# A nanobody against a BON domain-containing protein

The target is a BON domain-containing protein from Pseudomonadota.

Target sequence: MDYFKNESEVMIIKGQNHDLNIENRLDRVSLYGSVDITHDQEGLAQALRLKRVVDGMVSALSEEQGRGMLPDKVAPAMGNE

Starting nanobody, numbered sequentially along the chain: EVQLVESGGGVVQPGGSLRLSCAASGFTFGDYYMSWVRQAPGKGPEWVSSINGDGGIEYYADSVKGRFTISRDNSKNTLYLQMNSLRPEDTALYYCAREIGEGEGRIDKSSQGTLVTVSS

Modelled complex:
Amino acid sequence: MDYFKNESEVMIIKGQNHDLNIENRLDRVSLYGSVDITHDQEGLAQALRLKRVVDGMVSALSEEQGRGMLPDKVAPAMGNE
Amino acid sequence: EVQLVESGGGVVQPGGSLRLSCAASGFTFGDYYMSWVRQAPGKGPEWVSSINGDGGIEYYADSVKGRFTISRDNSKNTLYLQMNSLRPEDTALYYCAREIGEGEGRIDKSSQGTLVTVSS
Repeated sequence: MDYFKNESEVMIIKGQNHDLNIENRLDRVSLYGSVDITHDQEGLAQALRLKRVVDGMVSALSEEQGRGMLPDKVAPAMGNE
Repeated sequence: EVQLVESGGGVVQPGGSLRLSCAASGFTFGDYYMSWVRQAPGKGPEWVSSINGDGGIEYYADSVKGRFTISRDNSKNTLYLQMNSLRPEDTALYYCAREIGEGEGRIDKSSQGTLVTVSS
């Protein structure tokens, strides 16, 4: 996913009962839903998927900050349904 | 040799459903991200959906999220695309592709394609 660079990508991390949805936008990334991190090998695999997502967002935001392009605050999201 | 052979295309009415299949051979299927790409007449290729090797992560273009579902069965070396609530703008040649890398959209092999026509 090219975090904060488009509004056209959706990622779904699959869980046993519920899914975590990750929607890319230019001014934010929206994460919603739920996944369980079980105390087993599958839980470790899932935690690593989440870590990769969070690390990707941190990398993208840090790059923008280093270029002086990161605003202090964006407007609250407009309702969309 | 690496082969990807798709099937399941056809003509459906708006609001209809189709399920595409893609049979893979000649490589370790479960090691690769797989994708569906479509090309409408007179247009360039448009990425539709991708899935990681074990199926734990699904990716969708925003235009198809909630209507299309990608899946895979690694025991059958088969990729699927379930297309629901089809619209005329979904009319395209659909083909499956093998990605290189981890969800970066780099394609090194693709199928020939199956035509999906959504028309009244």

The structures and binding effects described here, however plausible, are computed rather than measured.

## 1. G55E, G56D and E58Q

Carrying G55E, G56D and E58Q, the modelled complex appears far less stable than that of the starting nanobody, which remains the working design. In the binder's second hypervariable loop (CDR2), Gly56 and Glu58 originally make backbone hydrogen bonds to target strand residues Lys14 and Ile12, respectively, and Glu58 forms a salt bridge with Lys14. The variant cannot be placed reliably, and no single change can be blamed.

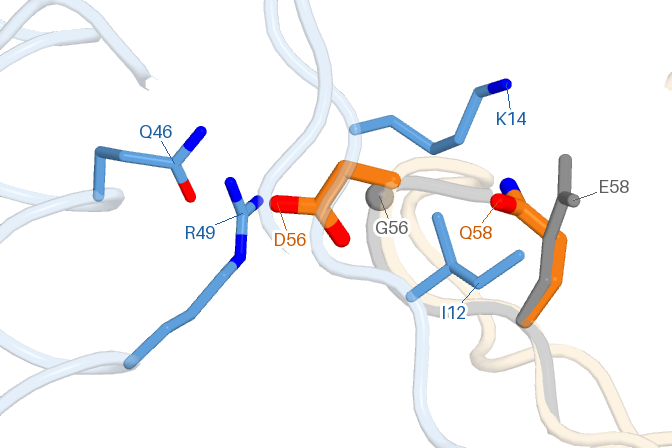
E58Q and G56D overlaid on the earlier pose, with old side chains gray, new ones orange and target Ile12, Lys14, Gln46 and Arg49 blue. Throughout, dashed lines are the polar contacts of just the one model drawn; a bond that most other predictions lack is treated as absent in the text.

## 2. I57E

With I57E in place, the binder is predicted to roughly match the working design, and the change is not kept. Like isoleucine, glutamate lies against target Met11 and Arg49, and it adds salt bridges to the helical Arg49 and Arg52. Binder Glu102 loses its own bridge to Arg52, which may cancel the benefit.

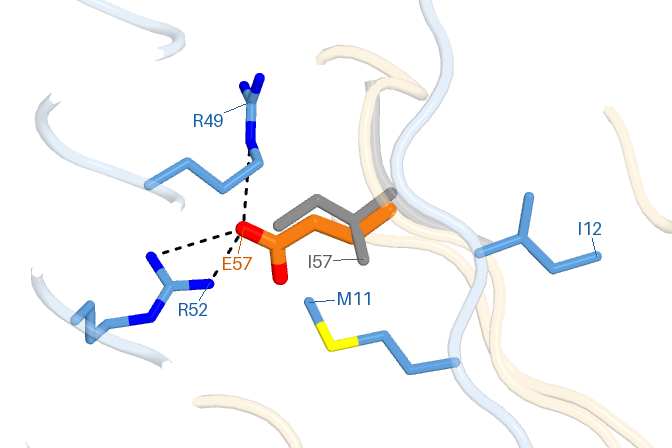
I57E beside target Met11, Arg49 and Arg52.

## 3. D54L, I57L and Y59F

The predicted interaction of the D54L, I57L and Y59F variant loses much strength against the working design. No dependable binding geometry emerges. The changes at 57 and 59, both touching target Met11, are conservative, so the likeliest cause is the loss of binder Asp54's salt bridge to target Arg49.

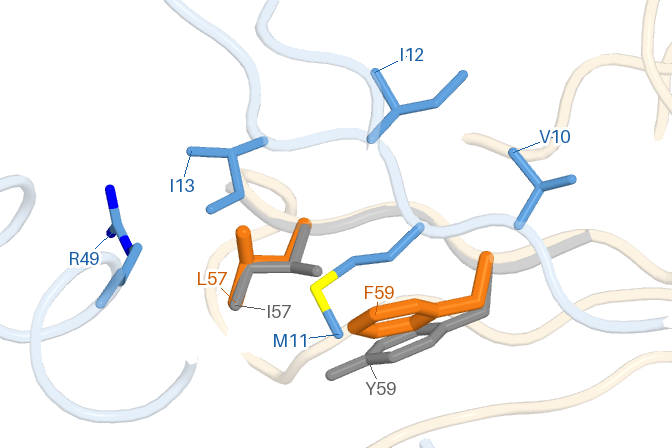
Y59F and I57L overlaid on the earlier pose, near target Met11 and Arg49.

## 4. Y33N, G55I and E58D

For the binder carrying Y33N, G55I and E58D, computed association is strongly disfavored relative to the working design. Its placement is uncertain. Binder Tyr33 and Gly55 originally only graze the target. Aspartate keeps the charge at 58 but may be too short to engage target Lys14, although the other changes could also matter.

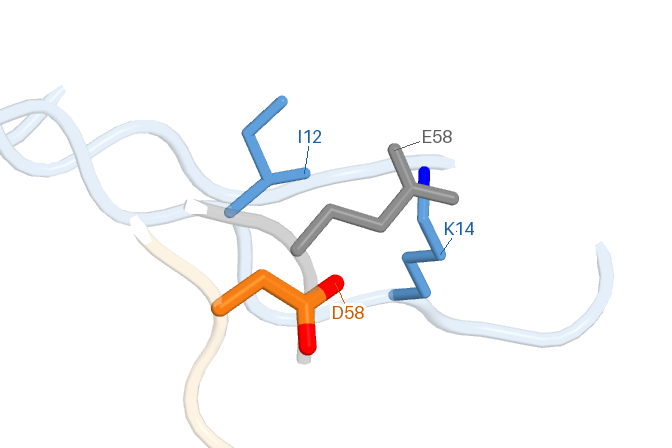
E58D with target Ile12 and Lys14.

## 5. Y59W

Carrying Y59W, the modelled complex appears about as stable as that of the working design, which keeps its tyrosine. Either ring rests against target Met11, suggesting that the flexible methionine accommodates a larger aromatic surface without profiting from it.

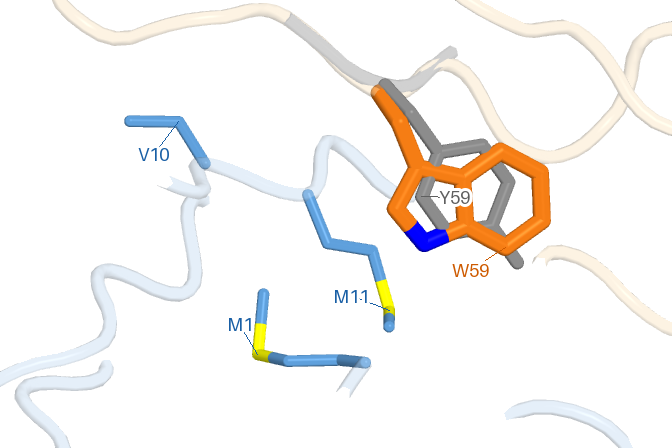
Y59W near target Met1, Val10 and Met11.

## 6. G56Y, I57E and I107L

With G56Y, I57E and I107L in place, the binder is predicted to outbind the working design, and it takes over that role. Tyr56 keeps the backbone hydrogen bond to target Lys14 and lays its ring against Lys14 and Arg49, whose long, cationic side chains suit an aromatic partner. Glu57 pairs with target Arg52, while Leu107, in CDR3, makes no lasting contact. Since I57E alone is about neutral, Tyr56 plausibly contributes, though its effect is not isolated.

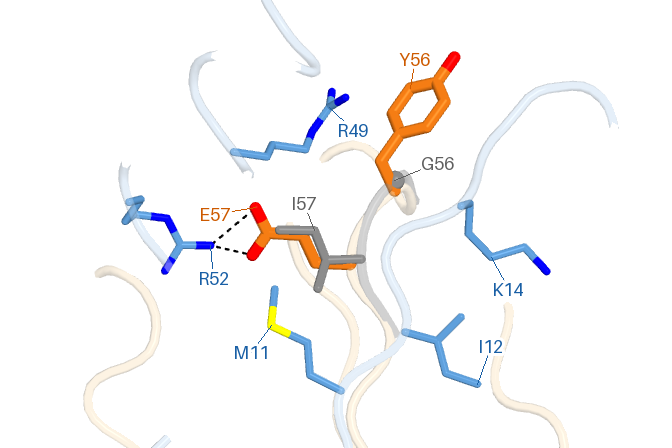
I57E and G56Y among target Met11, Lys14, Arg49 and Arg52.

## 7. Y56G, E57I and E102P

The predicted interaction of the Y56G, E57I and E102P variant is far weaker than that of the working design. The reversions remove the ring contacts with target Lys14 and Arg49 and the salt bridge to Arg52. Binder position 102 has no persistent contact in either design, so any cost of proline is probably indirect, through loop shape.

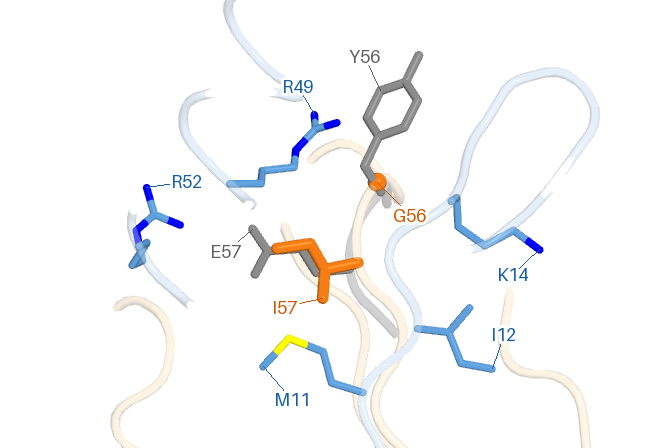
E57I and Y56G with target Met11, Lys14, Arg49 and Arg52.

## 8. E58T

For the binder carrying E58T, computed association is strongly disfavored relative to the working design. No trustworthy arrangement is found. Glu58 lies along target Lys14 and pairs with its charge, which short, neutral threonine cannot reproduce. This lone change suggests that the side chain helps secure the backbone pairing with target Ile12.

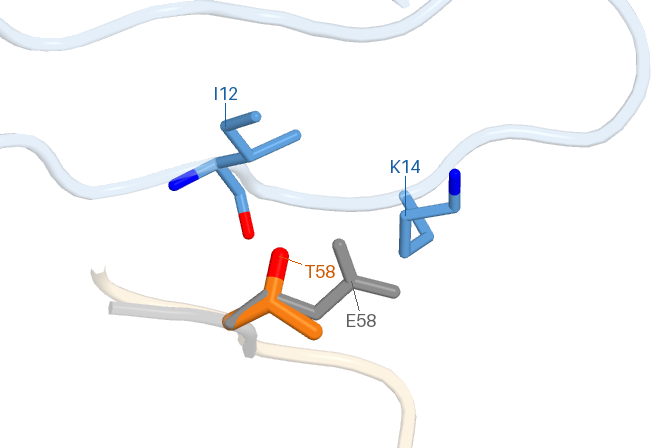
E58T overlaid on the earlier pose, beside target Ile12 and Lys14.

## 9. G53K, Y56G and E57T

Carrying G53K, Y56G and E57T, the modelled complex appears far less stable than that of the working design. Its geometry is unresolved. Binder Gly53 has no regular contact to lose, whereas removing the Tyr56 ring and Glu57 charge plausibly loosens the hold on target Lys14, Arg49 and Arg52.

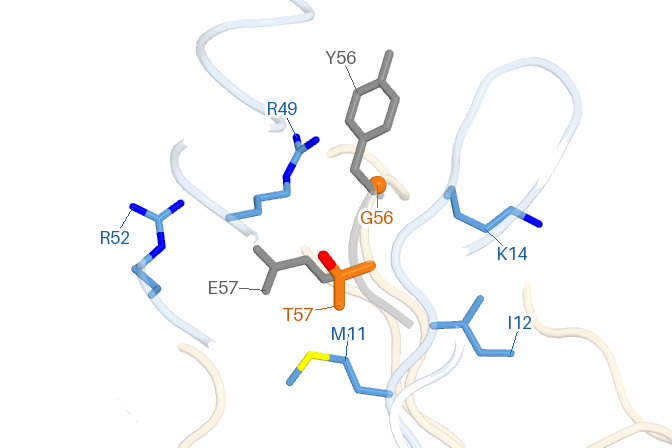
E57T and Y56G near target Met11, Lys14, Arg49 and Arg52.

## 10. Y33W, Y56G and E58I

With Y33W, Y56G and E58I in place, the binder is predicted to fall far short of the working design. It finds no convincing position. Target Lys14 is deprived of its aromatic neighbor and its acidic partner, which may suffice to explain the result, whatever tryptophan does in the binder's CDR1.

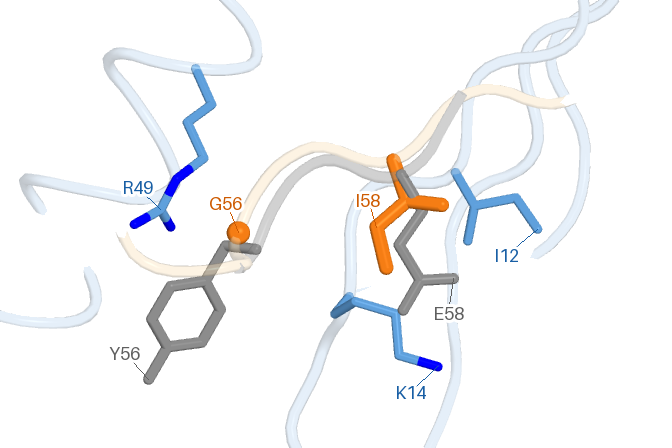
E58I and Y56G overlaid on the earlier pose, with target Ile12, Lys14 and Arg49.

## 11. D54I

The predicted interaction of the D54I variant loses much strength against the working design. The binder can no longer be located with confidence. Asp54 forms a salt bridge with target Arg49, which isoleucine cannot do. Together with the leucine in variant 3, this suggests that a hydrocarbon is a poor substitute for the acid.

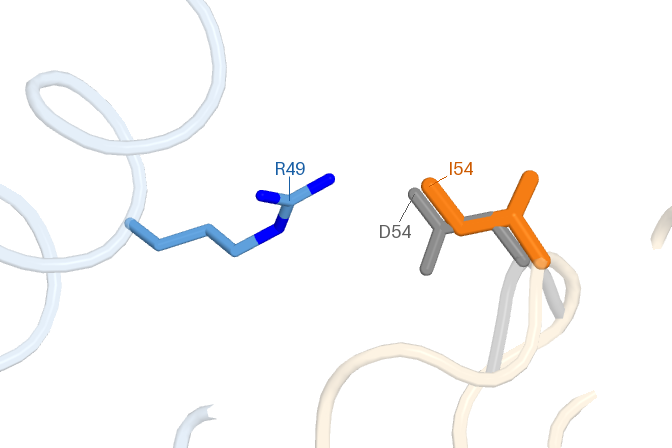
D54I overlaid on the earlier pose, next to target Arg49.

## 12. Y33W, E58Q and Y59I

For the binder carrying Y33W, E58Q and Y59I, computed association is heavily disfavored relative to the working design. The new contacts cannot be assigned. Glutamine has glutamate's length but lacks the charge that attracts target Lys14, and isoleucine offers target Met11 no ring. Either loss could contribute, as could the added bulk at binder position 33.

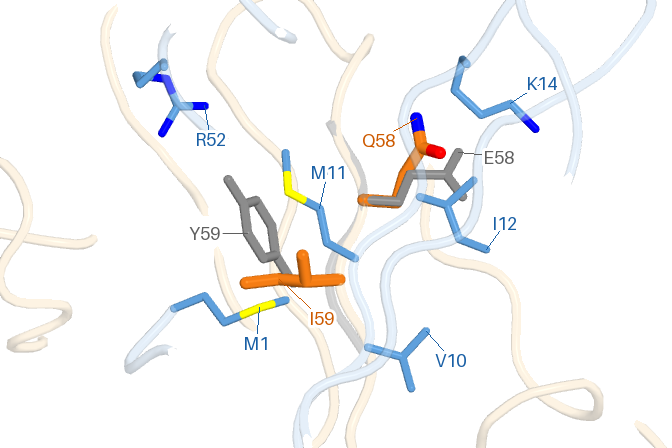
E58Q and Y59I overlaid on the earlier pose, near target Met11, Ile12 and Lys14.

## 13. Y59V

Carrying Y59V, the modelled complex appears far less stable than that of the working design. Valine still touches target Met11, but its neighbors adjust: binder Glu57 trades close contact with target Arg49 for Ile13, and binder Trp47 meets target Glu9. Given the tolerance for tryptophan, a broad aromatic face at 59 seems to seat the interface better than a small branched group.

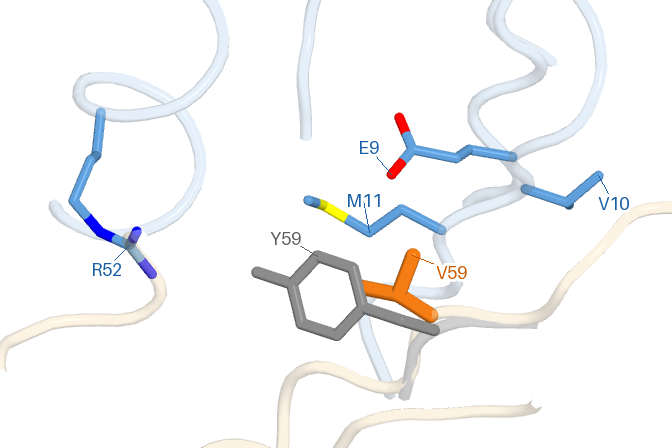
Y59V with target Glu9, Val10, Met11 and Arg52.

## 14. Y56G, E57I and G105R

With Y56G, E57I and G105R in place, the binder is predicted to roughly match the working design, which stays unchanged. The reversions again give up the ring contacts and the bridge to target Arg52, but Arg105 in CDR3 forms a new salt bridge with target Glu9. That pairing may offset the losses in CDR2.

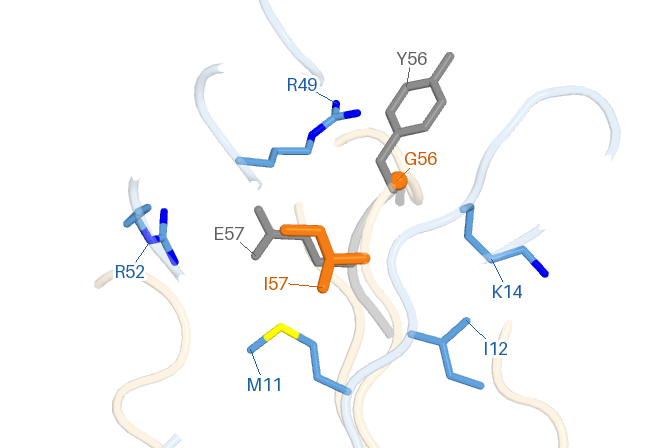
E57I and Y56G beside target Met11, Lys14, Arg49 and Arg52.

## 15. Y33Q, Y56N and E57W

The predicted interaction of the Y33Q, Y56N and E57W variant is much weaker than that of the working design. No clear binding mode remains. Asparagine lacks the ring that covers target Lys14, and tryptophan puts uncharged bulk where binder Glu57 pairs with target Arg52. Their effects cannot be separated from that of Y33Q.

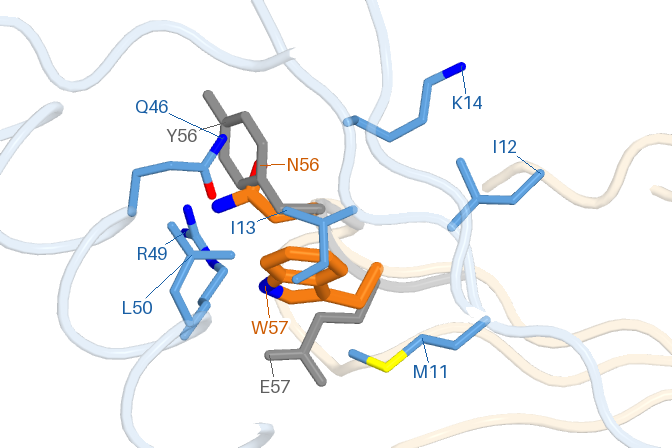
E57W and Y56N overlaid on the earlier pose, among target Met11, Lys14 and Arg49.

## 16. Y56V, E57Q and E58M

For the binder carrying Y56V, E57Q and E58M, computed association is strongly disfavored relative to the working design. Its orientation is in doubt. Besides losing a ring, CDR2 loses the charges facing target Arg52 and Lys14, and neutral side chains of similar length apparently do not make up the difference.

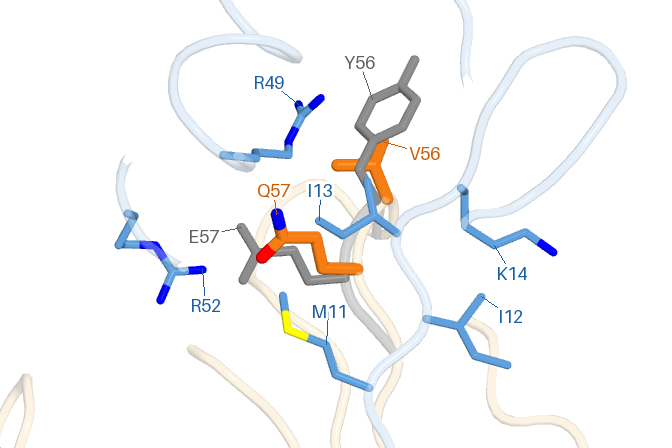
E57Q and Y56V overlaid on the earlier pose, with target Met11, Lys14, Arg49 and Arg52.

## 17. G105K

Carrying G105K, the modelled complex appears more stable than that of the working design, and the change is carried forward. Where glycine makes no sustained contact, lysine reaches target Glu9 to form a salt bridge. Arginine makes the same pairing in variant 14, so a long, positive side chain is probably what this site rewards.

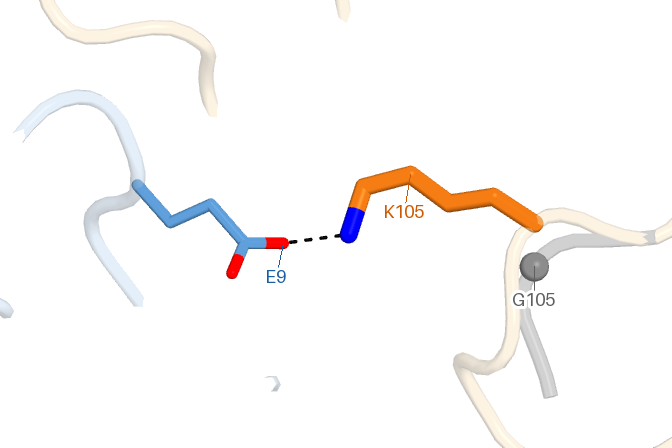
G105K beside target Glu9.

## 18. N52S, G53K and G103Y

With N52S, G53K and G103Y in place, the binder is predicted to outbind the working design, and all three changes are kept. Gly103 only brushes target Met1, whereas Tyr103 settles against Met1 and Glu9 and hydrogen bonds to the latter. Binder Glu58 also regains its salt bridge to target Lys14, absent from the preceding model. Tyr103 is the most direct explanation, but binder Ser52 and Lys53, which make no consistent contact, may help shape CDR2.

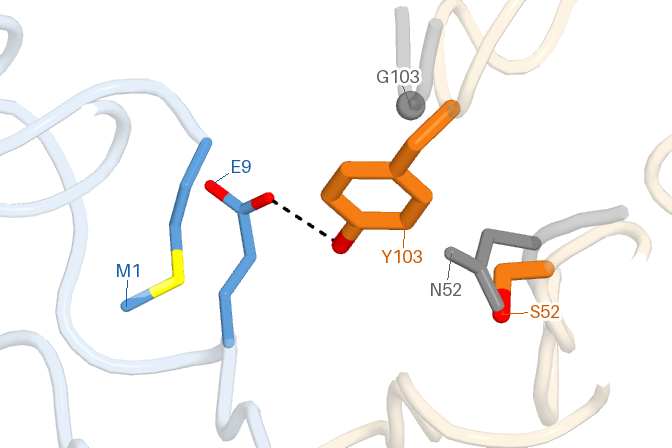
G103Y and N52S with target Met1 and Glu9.

## 19. Y56G, Y103G and R106L

The predicted interaction of the Y56G, Y103G and R106L variant loses much strength against the working design. The glycines give up side-chain contacts with target Lys14, Arg49, Met1 and Glu9, and a new bridge from binder Glu57 to Arg49 does not compensate. Binder position 106 has no firm contact before or after, so the missing rings are the likelier cause.

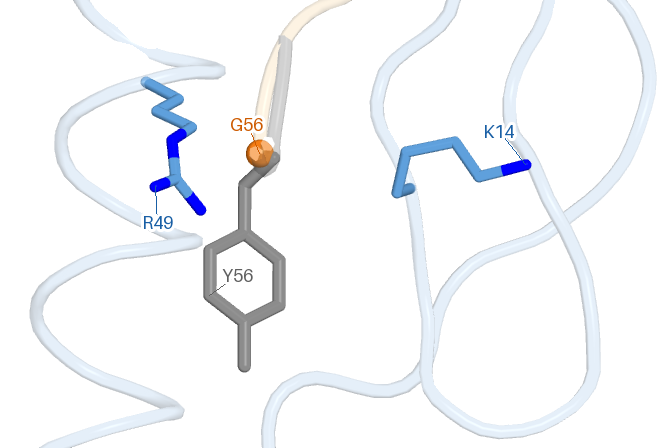
Y56G near target Lys14 and Arg49.

## The final design and what the target favors

Variant 18 is the best design overall, with a confidently modelled interface and far better predicted binding than the start. It carries N52S, G53K, G56Y, I57E, G103Y, G105K and I107L.

Final sequence: EVQLVESGGGVVQPGGSLRLSCAASGFTFGDYYMSWVRQAPGKGPEWVSSISKDGYEEYYADSVKGRFTISRDNSKNTLYLQMNSLRPEDTALYYCAREIGEYEKRLDKSSQGTLVTVSS

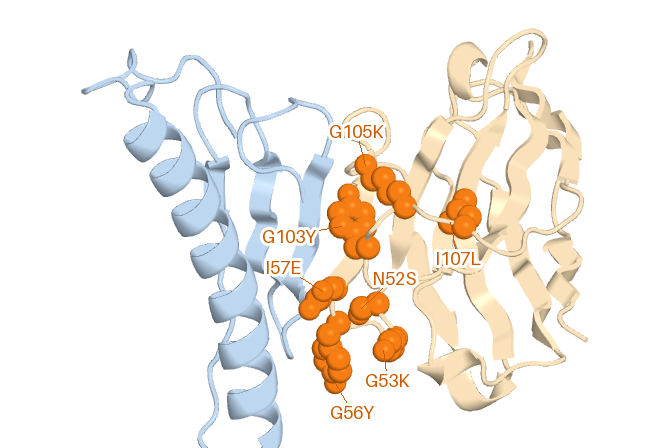
The final complex, with the target pale blue, the binder pale orange and side chains that differ from the start as orange spheres.

The predictions favor a binder that runs alongside the target's strand, with backbone hydrogen bonds from positions 56, 58, 60 and 62 to target Lys14, Ile12, Val10 and Ser8. Binder Asp62 also pairs with target Arg25, and binder Lys65 with target Glu23 and Tyr32, although positions 60, 62 and 65 are never varied.

Around this backbone pairing, they favor complementary charges: acids at binder positions 54 and 58 for target Arg49 and Lys14, and a long basic side chain at 105 for target Glu9. Glutamate at 57 suits target Arg52 but brings no clear gain alone. Aromatic rings are favored at 59, against target Met11, and probably at 56 and 103, where the evidence comes from combined changes.

The predictions disfavor a hydrophobic replacement for binder Asp54, every tested replacement for Glu58, a small branched residue at 59, and removal of the rings at 56 and 103 without a compensating contact.